Mutations of a minibinder against tail completion protein gp17

The starting design is a 69-residue minibinder that lays one strand and one helix against tail completion protein gp17 from an unclassified Duganella. All structures and effects described here are computational predictions, judged at the binding interface rather than measured.

Target sequence: MTMETLIFDTLRGLVADRVYPGVAPDGVGDAPYITWSIGGGQPVNFVDGSQPSKGNGRLQINVWSKTVMQTALLAQQAETALRGRVELSTTVLTQRFTRVDEVTKRHGTYQFFSCWADIPA

Starting design: DKYYSGANMTLEMPKDATEEEKVAEAKELVDFVEEGLDIKFERVEVEIYSDGKLVTVIVFEGDEVKVTN

This is the structural model for those sequences.
Amino acid sequence: MTMETLIFDTLRGLVADRVYPGVAPDGVGDAPYITWSIGGGQPVNFVDGSQPSKGNGRLQINVWSKTVMQTALLAQQAETALRGRVELSTTVLTQRFTRVDEVTKRHGTYQFFSCWADIPA
Amino acid sequence: DKYYSGANMTLEMPKDATEEEKVAEAKELVDFVEEGLDIKFERVEVEIYSDGKLVTVIVFEGDEVKVTN
């Protein structure tokens, strides 16, 4: 499975499938949701020049909800879920950071992970 | 505004990574996180692990970089 599919499958149960790349769509309402982005990662080079079967990616996971306590709980559950997904080989890169969205008044957390997934053939 | 005085970050690197490679990779991680948060940390500590063991700590503070093995 690709990294994008693994992220969605791993996190979907926490937020009733409200897991979005980048930006949440309009109309999500007051429900909690998760956004993610992938960037960077450690390159893999084999001595024989062959292409690796797995790639590393650095994952930013953002959790949003209307209350600070719900957001904190969901952020911990997201970390636990990502650590438990064997296919991703997840390591935690940072502590959780917190924000308030000034427009929507939602509470957010940001956290960064290193993950691995199959490179599509 | 979006202010954080410091942060701790963690990297796994090969046992044979040079100090220069460790500093470069740690800086890339810090840059990625700062860009993702749209902030600048005053001080960042990056702990580097090899084979599950802490082998190097790199501290970025202002323009200074301190490496401890």
């Amino acid at each position: 499975m690709t990294m994008e599919t693994l992220i969605f499958d791993t996190l979907r149960g926490l937020v009733a499938d409200r897991v979005y790349p980048g930006v949440a769509p309009d109309g999500v309402g007051d429900a909690p949701y998760i956004t993610w982005s992938i960037g960077g990662g450690q390159p893999v080079n084999f001595v024989d020049g062959s292409q690796p079967s797995k790639g590393n990616g650095r994952l930013q996971i953002n959790v949003w909800s209307k209350t600070v306590m719900q957001t904190a709980l969901l952020a911990q559950q997201a970390e636990t879920a990502l650590r438990g997904r064997v296919e991703l080989s997840t390591t935690v890169l940072t502590q959780r950071f917190t924000r308030v969205d000034e427009v929507t008044k939602r509470h957010g957390t940001y956290q960064f992970f290193s993950c691995w997934a199959d490179i599509p053939a | 505004d979006k202010y954080y005085s410091g942060a701790n970050m963690t990297l796994e690197m090969p046992k044979d990574a040079t100090e220069e490679e460790k500093v470069a990779e740690a800086k890339e991680l810090v840059d990625f996180v700062e860009e993702g948060l749209d902030i600048k940390f005053e001080r960042v500590e990056v702990e580097i692990y090899s084979d599950g063991k802490l082998v190097t700590v790199i501290v970025f503070e202002g323009d200074e970089v301190k490496v401890t093995n």

The binder's second strand runs along target residues L93 to F97, with hydrogen bonds from N8 and T10. Its first helix covers the target's sheet through L29, F32, V33 and L37, while E25 forms a salt bridge with target R58. Binder Y4, A7 and F41 gather around target F97. Each trial mutates the working design, the best so far, and is compared with it.

Trial 1 changes F to R at position 32 and L to N at position 37. In the helix, F32 packs against target G39, R58 and F112, while L37 meets target F97, Y110 and F112 and hydrogen bonds through its backbone to R99. The model finds the variant far less likely to bind and cannot place it reliably. Two polar side chains probably cover this aromatic patch poorly, and the arginine would also face the positive R58.

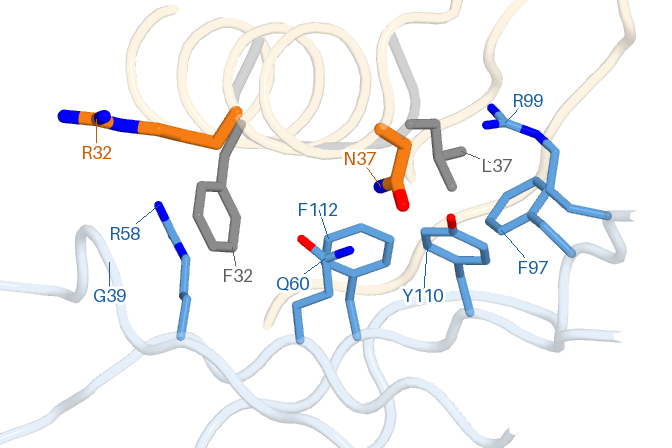
F to R at 32 and L to N at 37, overlaid on the earlier pose near target R58, F97, Y110 and F112, with old side chains gray, new ones orange and target residues blue. Throughout, dashed lines are the polar contacts of just the one model drawn; a bond that most other predictions lack is treated as absent in the text.

Trial 2 combines N to H at position 8 with L to A at position 29. N8 hydrogen bonds to target Q95, and L29 rests against target R58 and L93. Binding becomes much less likely in the prediction, with no dependable pose. Alanine may leave a gap under the helix, or histidine may disturb the strand contact.

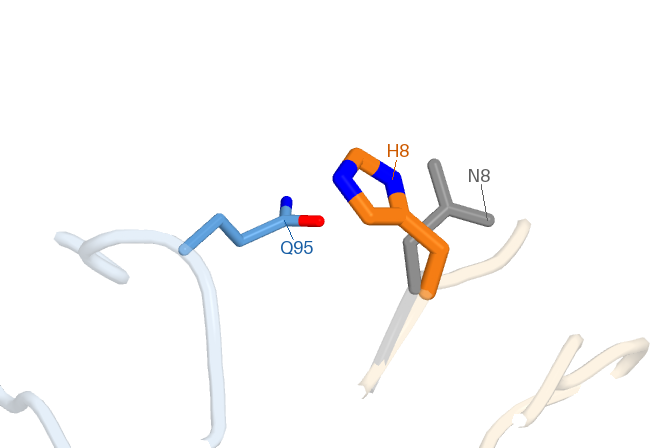
N to H at 8, overlaid on the earlier pose beside target Q95.

In trial 3, the mutations are E to Q at position 28, which only grazes target R58, and F to Y at position 41, which packs against target F97. By the model, this pair is far less likely to bind, and its placement is uncertain. Both changes are chemically modest, but one removes a negative charge near an arginine and the other adds a hydroxyl to a nonpolar contact. Either could be responsible.

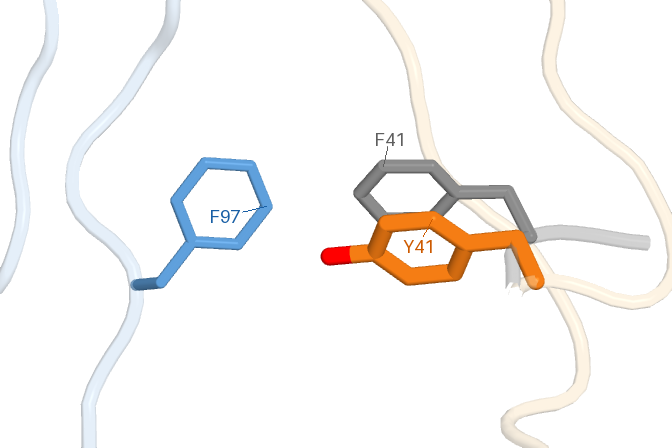
F to Y at 41, with target F97.

Trial 4 makes E to H at position 25 and F to W at position 41, replacing the salt bridge partner of target R58 and a neighbor of target F97. The predicted chance of binding falls sharply, and no convincing complex forms. Histidine lacks the negative charge, and tryptophan may be too bulky for the space phenylalanine fills.

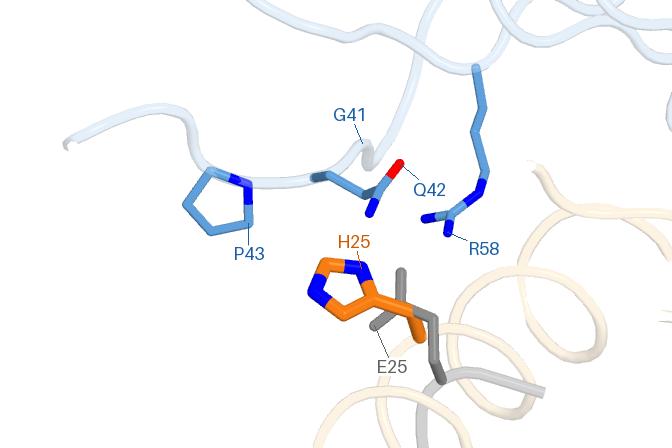
E to H at 25, with target Q42, P43 and R58.

Trial 5 pairs M to L at position 9, which lies against target T94, with D to H at position 38, a loop residue without a lasting target contact. The variant is much less likely to bind, according to the model, which settles on no pose. Branched leucine may fit less well than flexible methionine, but the contacts do not explain so large an effect.

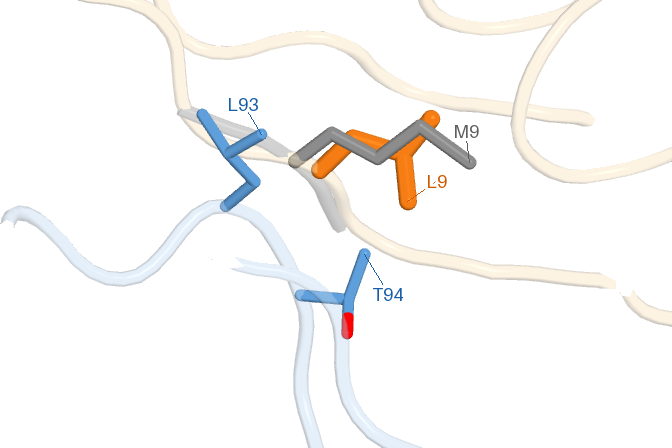
M to L at 9, with target L93 and T94.

Trial 6 introduces K to I at position 2 and G to R at position 36. K2, in the first strand, has no stable target contact, and G36, in the helix, only brushes target Q60, Y110 and F112. The model rates this variant more likely to bind, and it becomes the working design. R36 hydrogen bonds to target S37 and Q60 and packs against F112, while I2 meets target R99. Binder L29 loses its packing against target L93. Arginine plausibly suits the site because its long stem can lie on the aromatic ring while its tip reaches polar groups, although the isoleucine may share the credit.

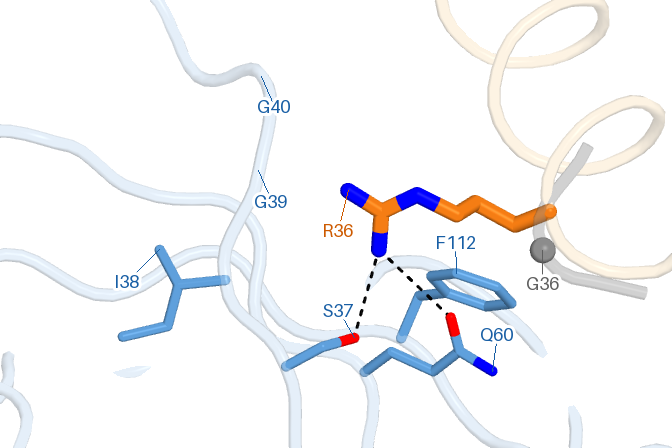
G to R at 36, with target S37, Q60 and F112.

Trial 7 changes E to V at position 25 and E to H at position 28. In the working design, E28 holds the salt bridge with target R58, and E25 only skims target Q42 and R58. The result is far less likely to bind, by the model. H28 still hydrogen bonds to R58, and V25 makes marginal contact with Q42. With both acids gone, a neutral hydrogen bond seems a poor substitute for charge pairing.

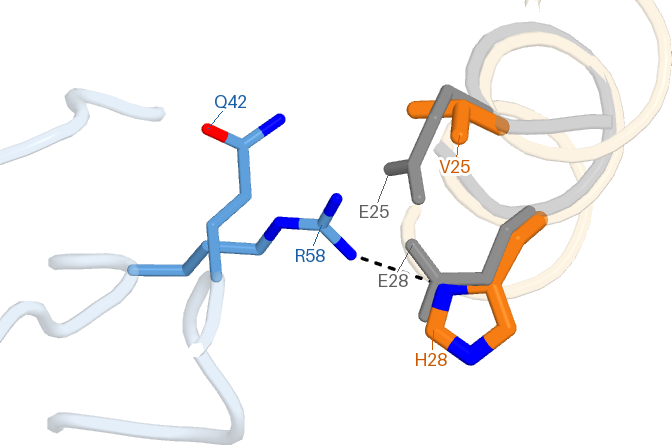
E to H at 28 and E to V at 25, with target Q42 and R58.

Trial 8 tests T to S at position 10 and I to V at position 39. T10 shares a backbone hydrogen bond with target L93, and I39, in the third strand, lightly touches target R99. The modelled likelihood of binding rises, and both mutations are kept. S10 and V39 make the same contacts as their predecessors, so the contacts do not account for the gain. Each side chain is one carbon smaller, which might ease the fit.

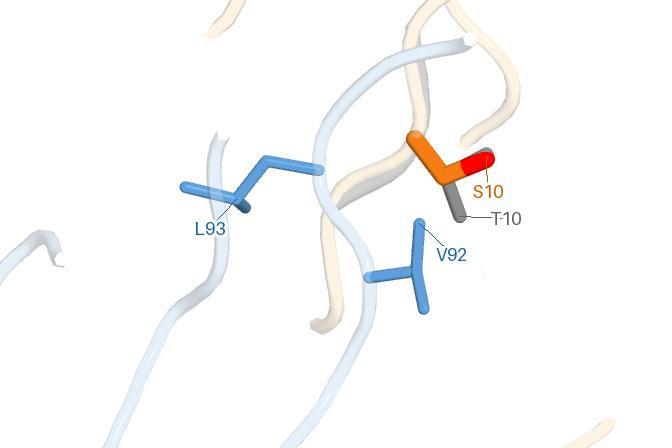
T to S at 10, with target V92 and L93.

Trial 9 restores lysine with I to K at position 2, now only in faint contact with target R99, and adds R to N at position 36, which engages target S37, Q60 and F112. The model judges binding much less likely and finds no reliable arrangement. Asparagine is probably too short to reproduce arginine's contacts. The starting design does dock with K2 and a glycine here, however, so those lost contacts may not be the whole explanation.

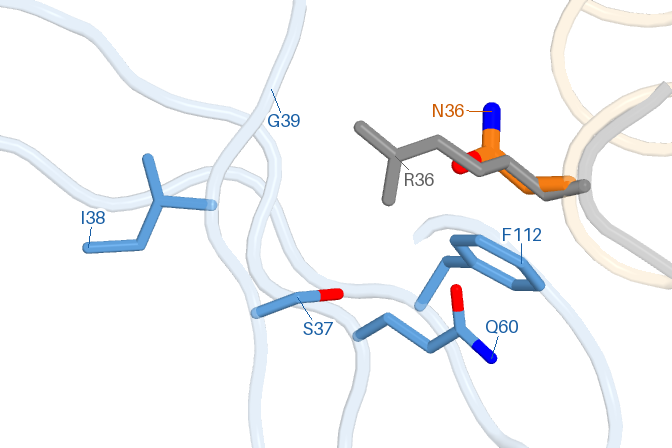
R to N at 36, overlaid on the earlier pose near target S37, Q60 and F112.

In trial 10, G to L at position 6 accompanies V to K at position 33. G6 sits at the edge of target Q95, while V33 packs against target F97 and F112. This variant is predicted to be far less likely to bind and has no well-defined pose. Lysine would bury a charge against two aromatic rings, and leucine may not tolerate a backbone shape that glycine allows.

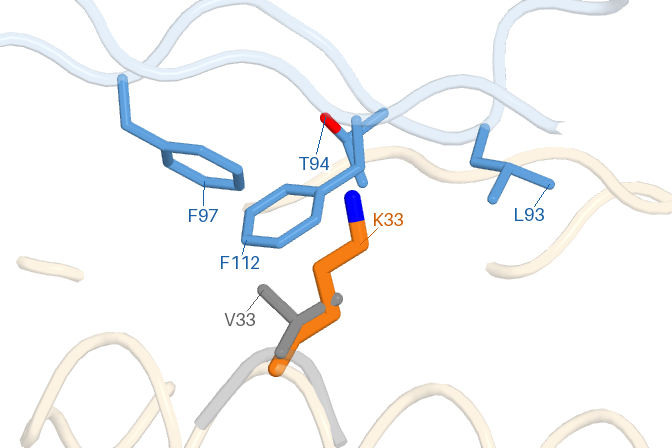
V to K at 33, overlaid on the earlier pose near target L93, T94, F97 and F112.

Trial 11 combines N to H at position 8 with L to W at position 29. N8 has hydrogen bonds to target Q95, including one between the backbones, and L29 is in loose contact with target R58 and L93. The computed prospect of binding drops steeply, leaving the pose unresolved. Tryptophan may crowd the helix, but the histidine is shared with trial 2 and could explain both results.

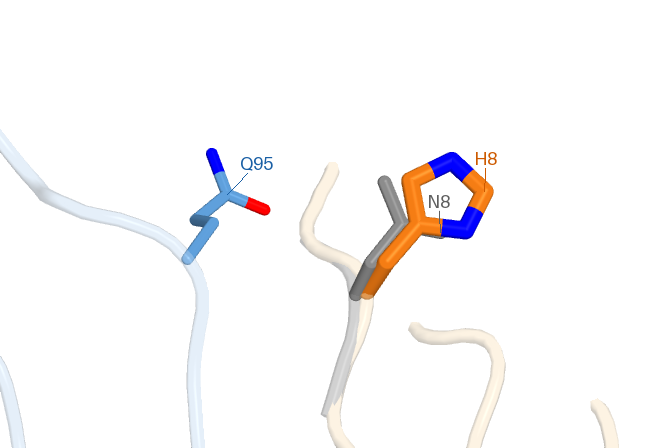
N to H at 8, overlaid on the earlier pose next to target Q95.

Trial 12 makes S to I at position 10, which pairs with the backbone of target L93, and F to E at position 32, which covers target G39, R58 and F112. By the model, binding is far less likely, and no trustworthy pose emerges. Glutamate could complement R58, but it probably cannot replace a flat ring over the exposed glycine. Isoleucine also adds bulk at the strand contact.

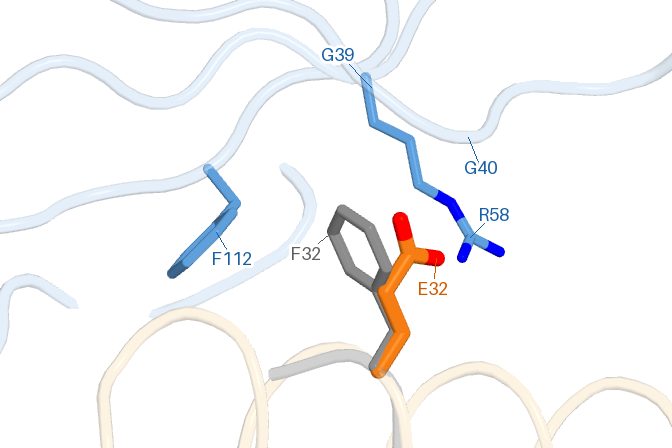
F to E at 32, overlaid on the earlier pose near target G39, R58 and F112.

Trial 13 changes E to R at position 28, the partner of target R58, and R to K at position 36, which reaches target S37, Q60 and F112. The variant comes out much less likely to bind, and the model cannot position it with confidence. R28 would turn an attraction into a repulsion. Lysine keeps the charge at 36 but lacks arginine's flat tip with its several hydrogen bond donors.

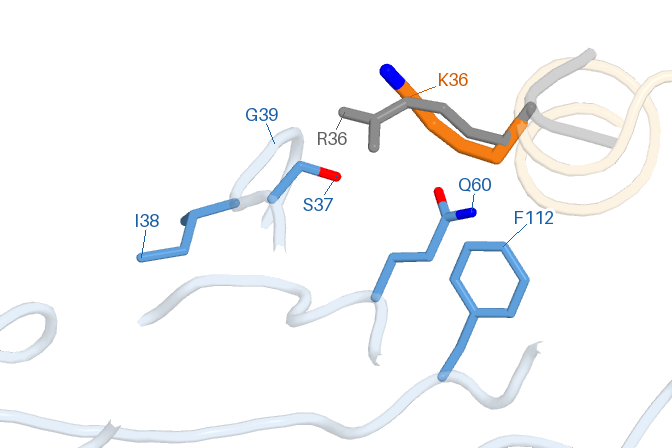
R to K at 36, overlaid on the earlier pose near target S37, Q60 and F112.

Trial 14 pairs E to Q at position 28 with F to G at position 32. Both original residues contact target R58, and F32 also meets target G39 and F112. Predicted binding is far less likely, with no settled complex. R58 would lose its charge partner and its packing partner together, and glycine may also weaken the helix.

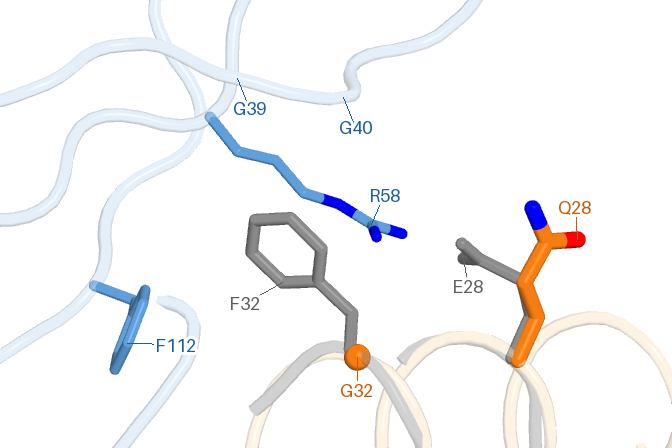
F to G at 32 and E to Q at 28, overlaid on the earlier pose near target G39, R58 and F112.

Trial 15 introduces D to S at position 1, which has no persistent target contact, and E to D at position 28, which forms the salt bridge with target R58. This pair is more likely to bind, by the model, and enters the working design. D28 preserves the salt bridge, and S1 still makes no regular contact. The shorter acid may hold the arginine with less flexibility, though the trial does not separate the two mutations.

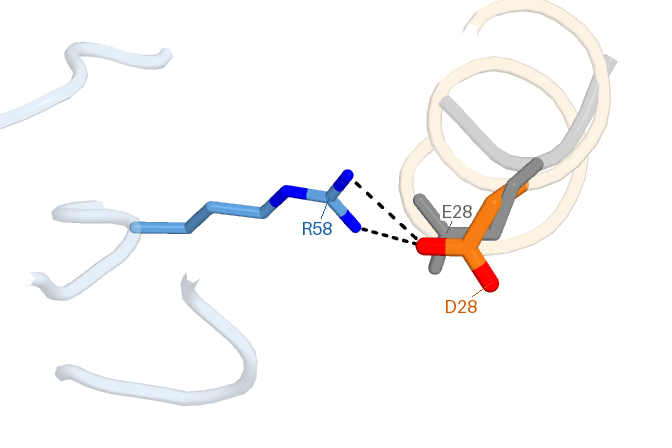
E to D at 28, with target R58.

Trial 16 tests L to R at position 29, again packed against target R58 and L93, and R to H at position 36, which contacts target S37, Q60 and F112. The model makes this variant much less likely to bind and gives it no firm placement. R29 would bring a positive charge beside R58, and histidine probably lacks the reach of R36.

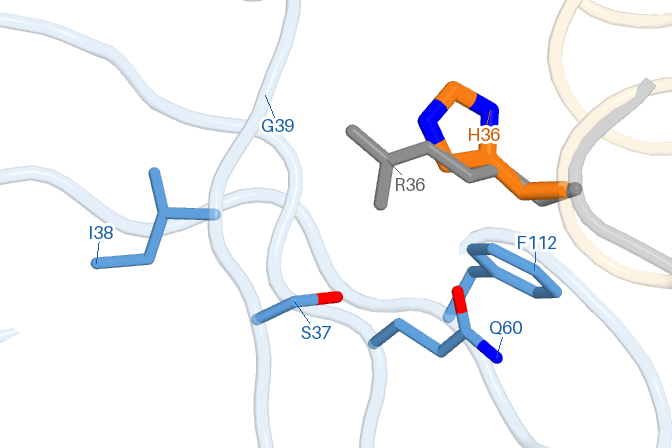
R to H at 36, overlaid on the earlier pose near target S37, Q60 and F112.

Trial 17 changes I to R at position 2 and V to I at position 65, in the sixth strand. Neither original residue now contacts the target consistently. The variant is about as likely to bind, by the model, and the working design is retained. R2 comes near the like charge of target R99, and I65 makes no lasting contact. Both positions seem peripheral enough to tolerate these changes.

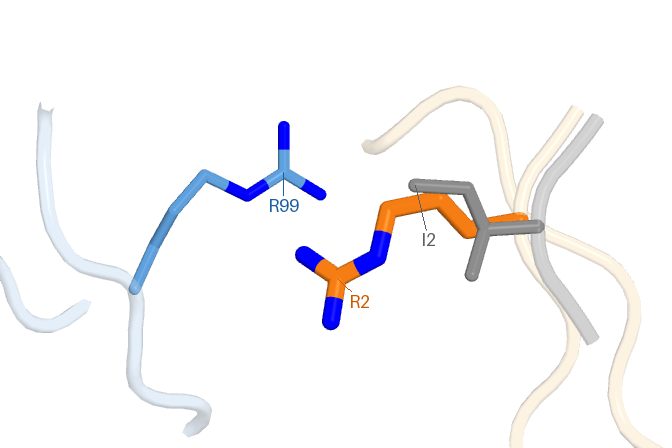
I to R at 2, with target R99.

The best design overall is the one from trial 15, carrying S1, I2, S10, D28, R36 and V39. It has a confidently predicted interface and is far more likely to bind than the starting design, by the model.

Final design: SIYYSGANMSLEMPKDATEEEKVAEAKDLVDFVEERLDVKFERVEVEIYSDGKLVTVIVFEGDEVKVTN

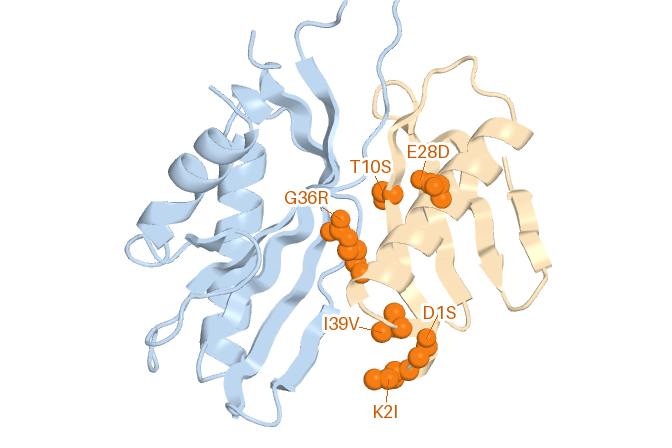
The whole final complex, with the target pale blue, the binder pale orange and side chains that differ from the start as orange spheres.

Because every trial changes two residues, preferences at single positions remain inferences. The predictions favor a binder strand that pairs with the backbone of target L93 and Q95, with a small residue at 10, asparagine at 8 and methionine at 9 against target T94. They favor a nonpolar core of binder A7, V33, L37 and F41 around target F97, Y110 and F112, with F32 over target G39 and L29 against target R58 and L93. The preferred polar contacts are an acid at binder position 28, aspartate in the best design, for target R58, and arginine at binder position 36 for target S37 and Q60. The predictions argue against polar or charged residues in the core, larger rings at 41, shorter substitutes for R36, and removing the acid or adding positive charge near target R58.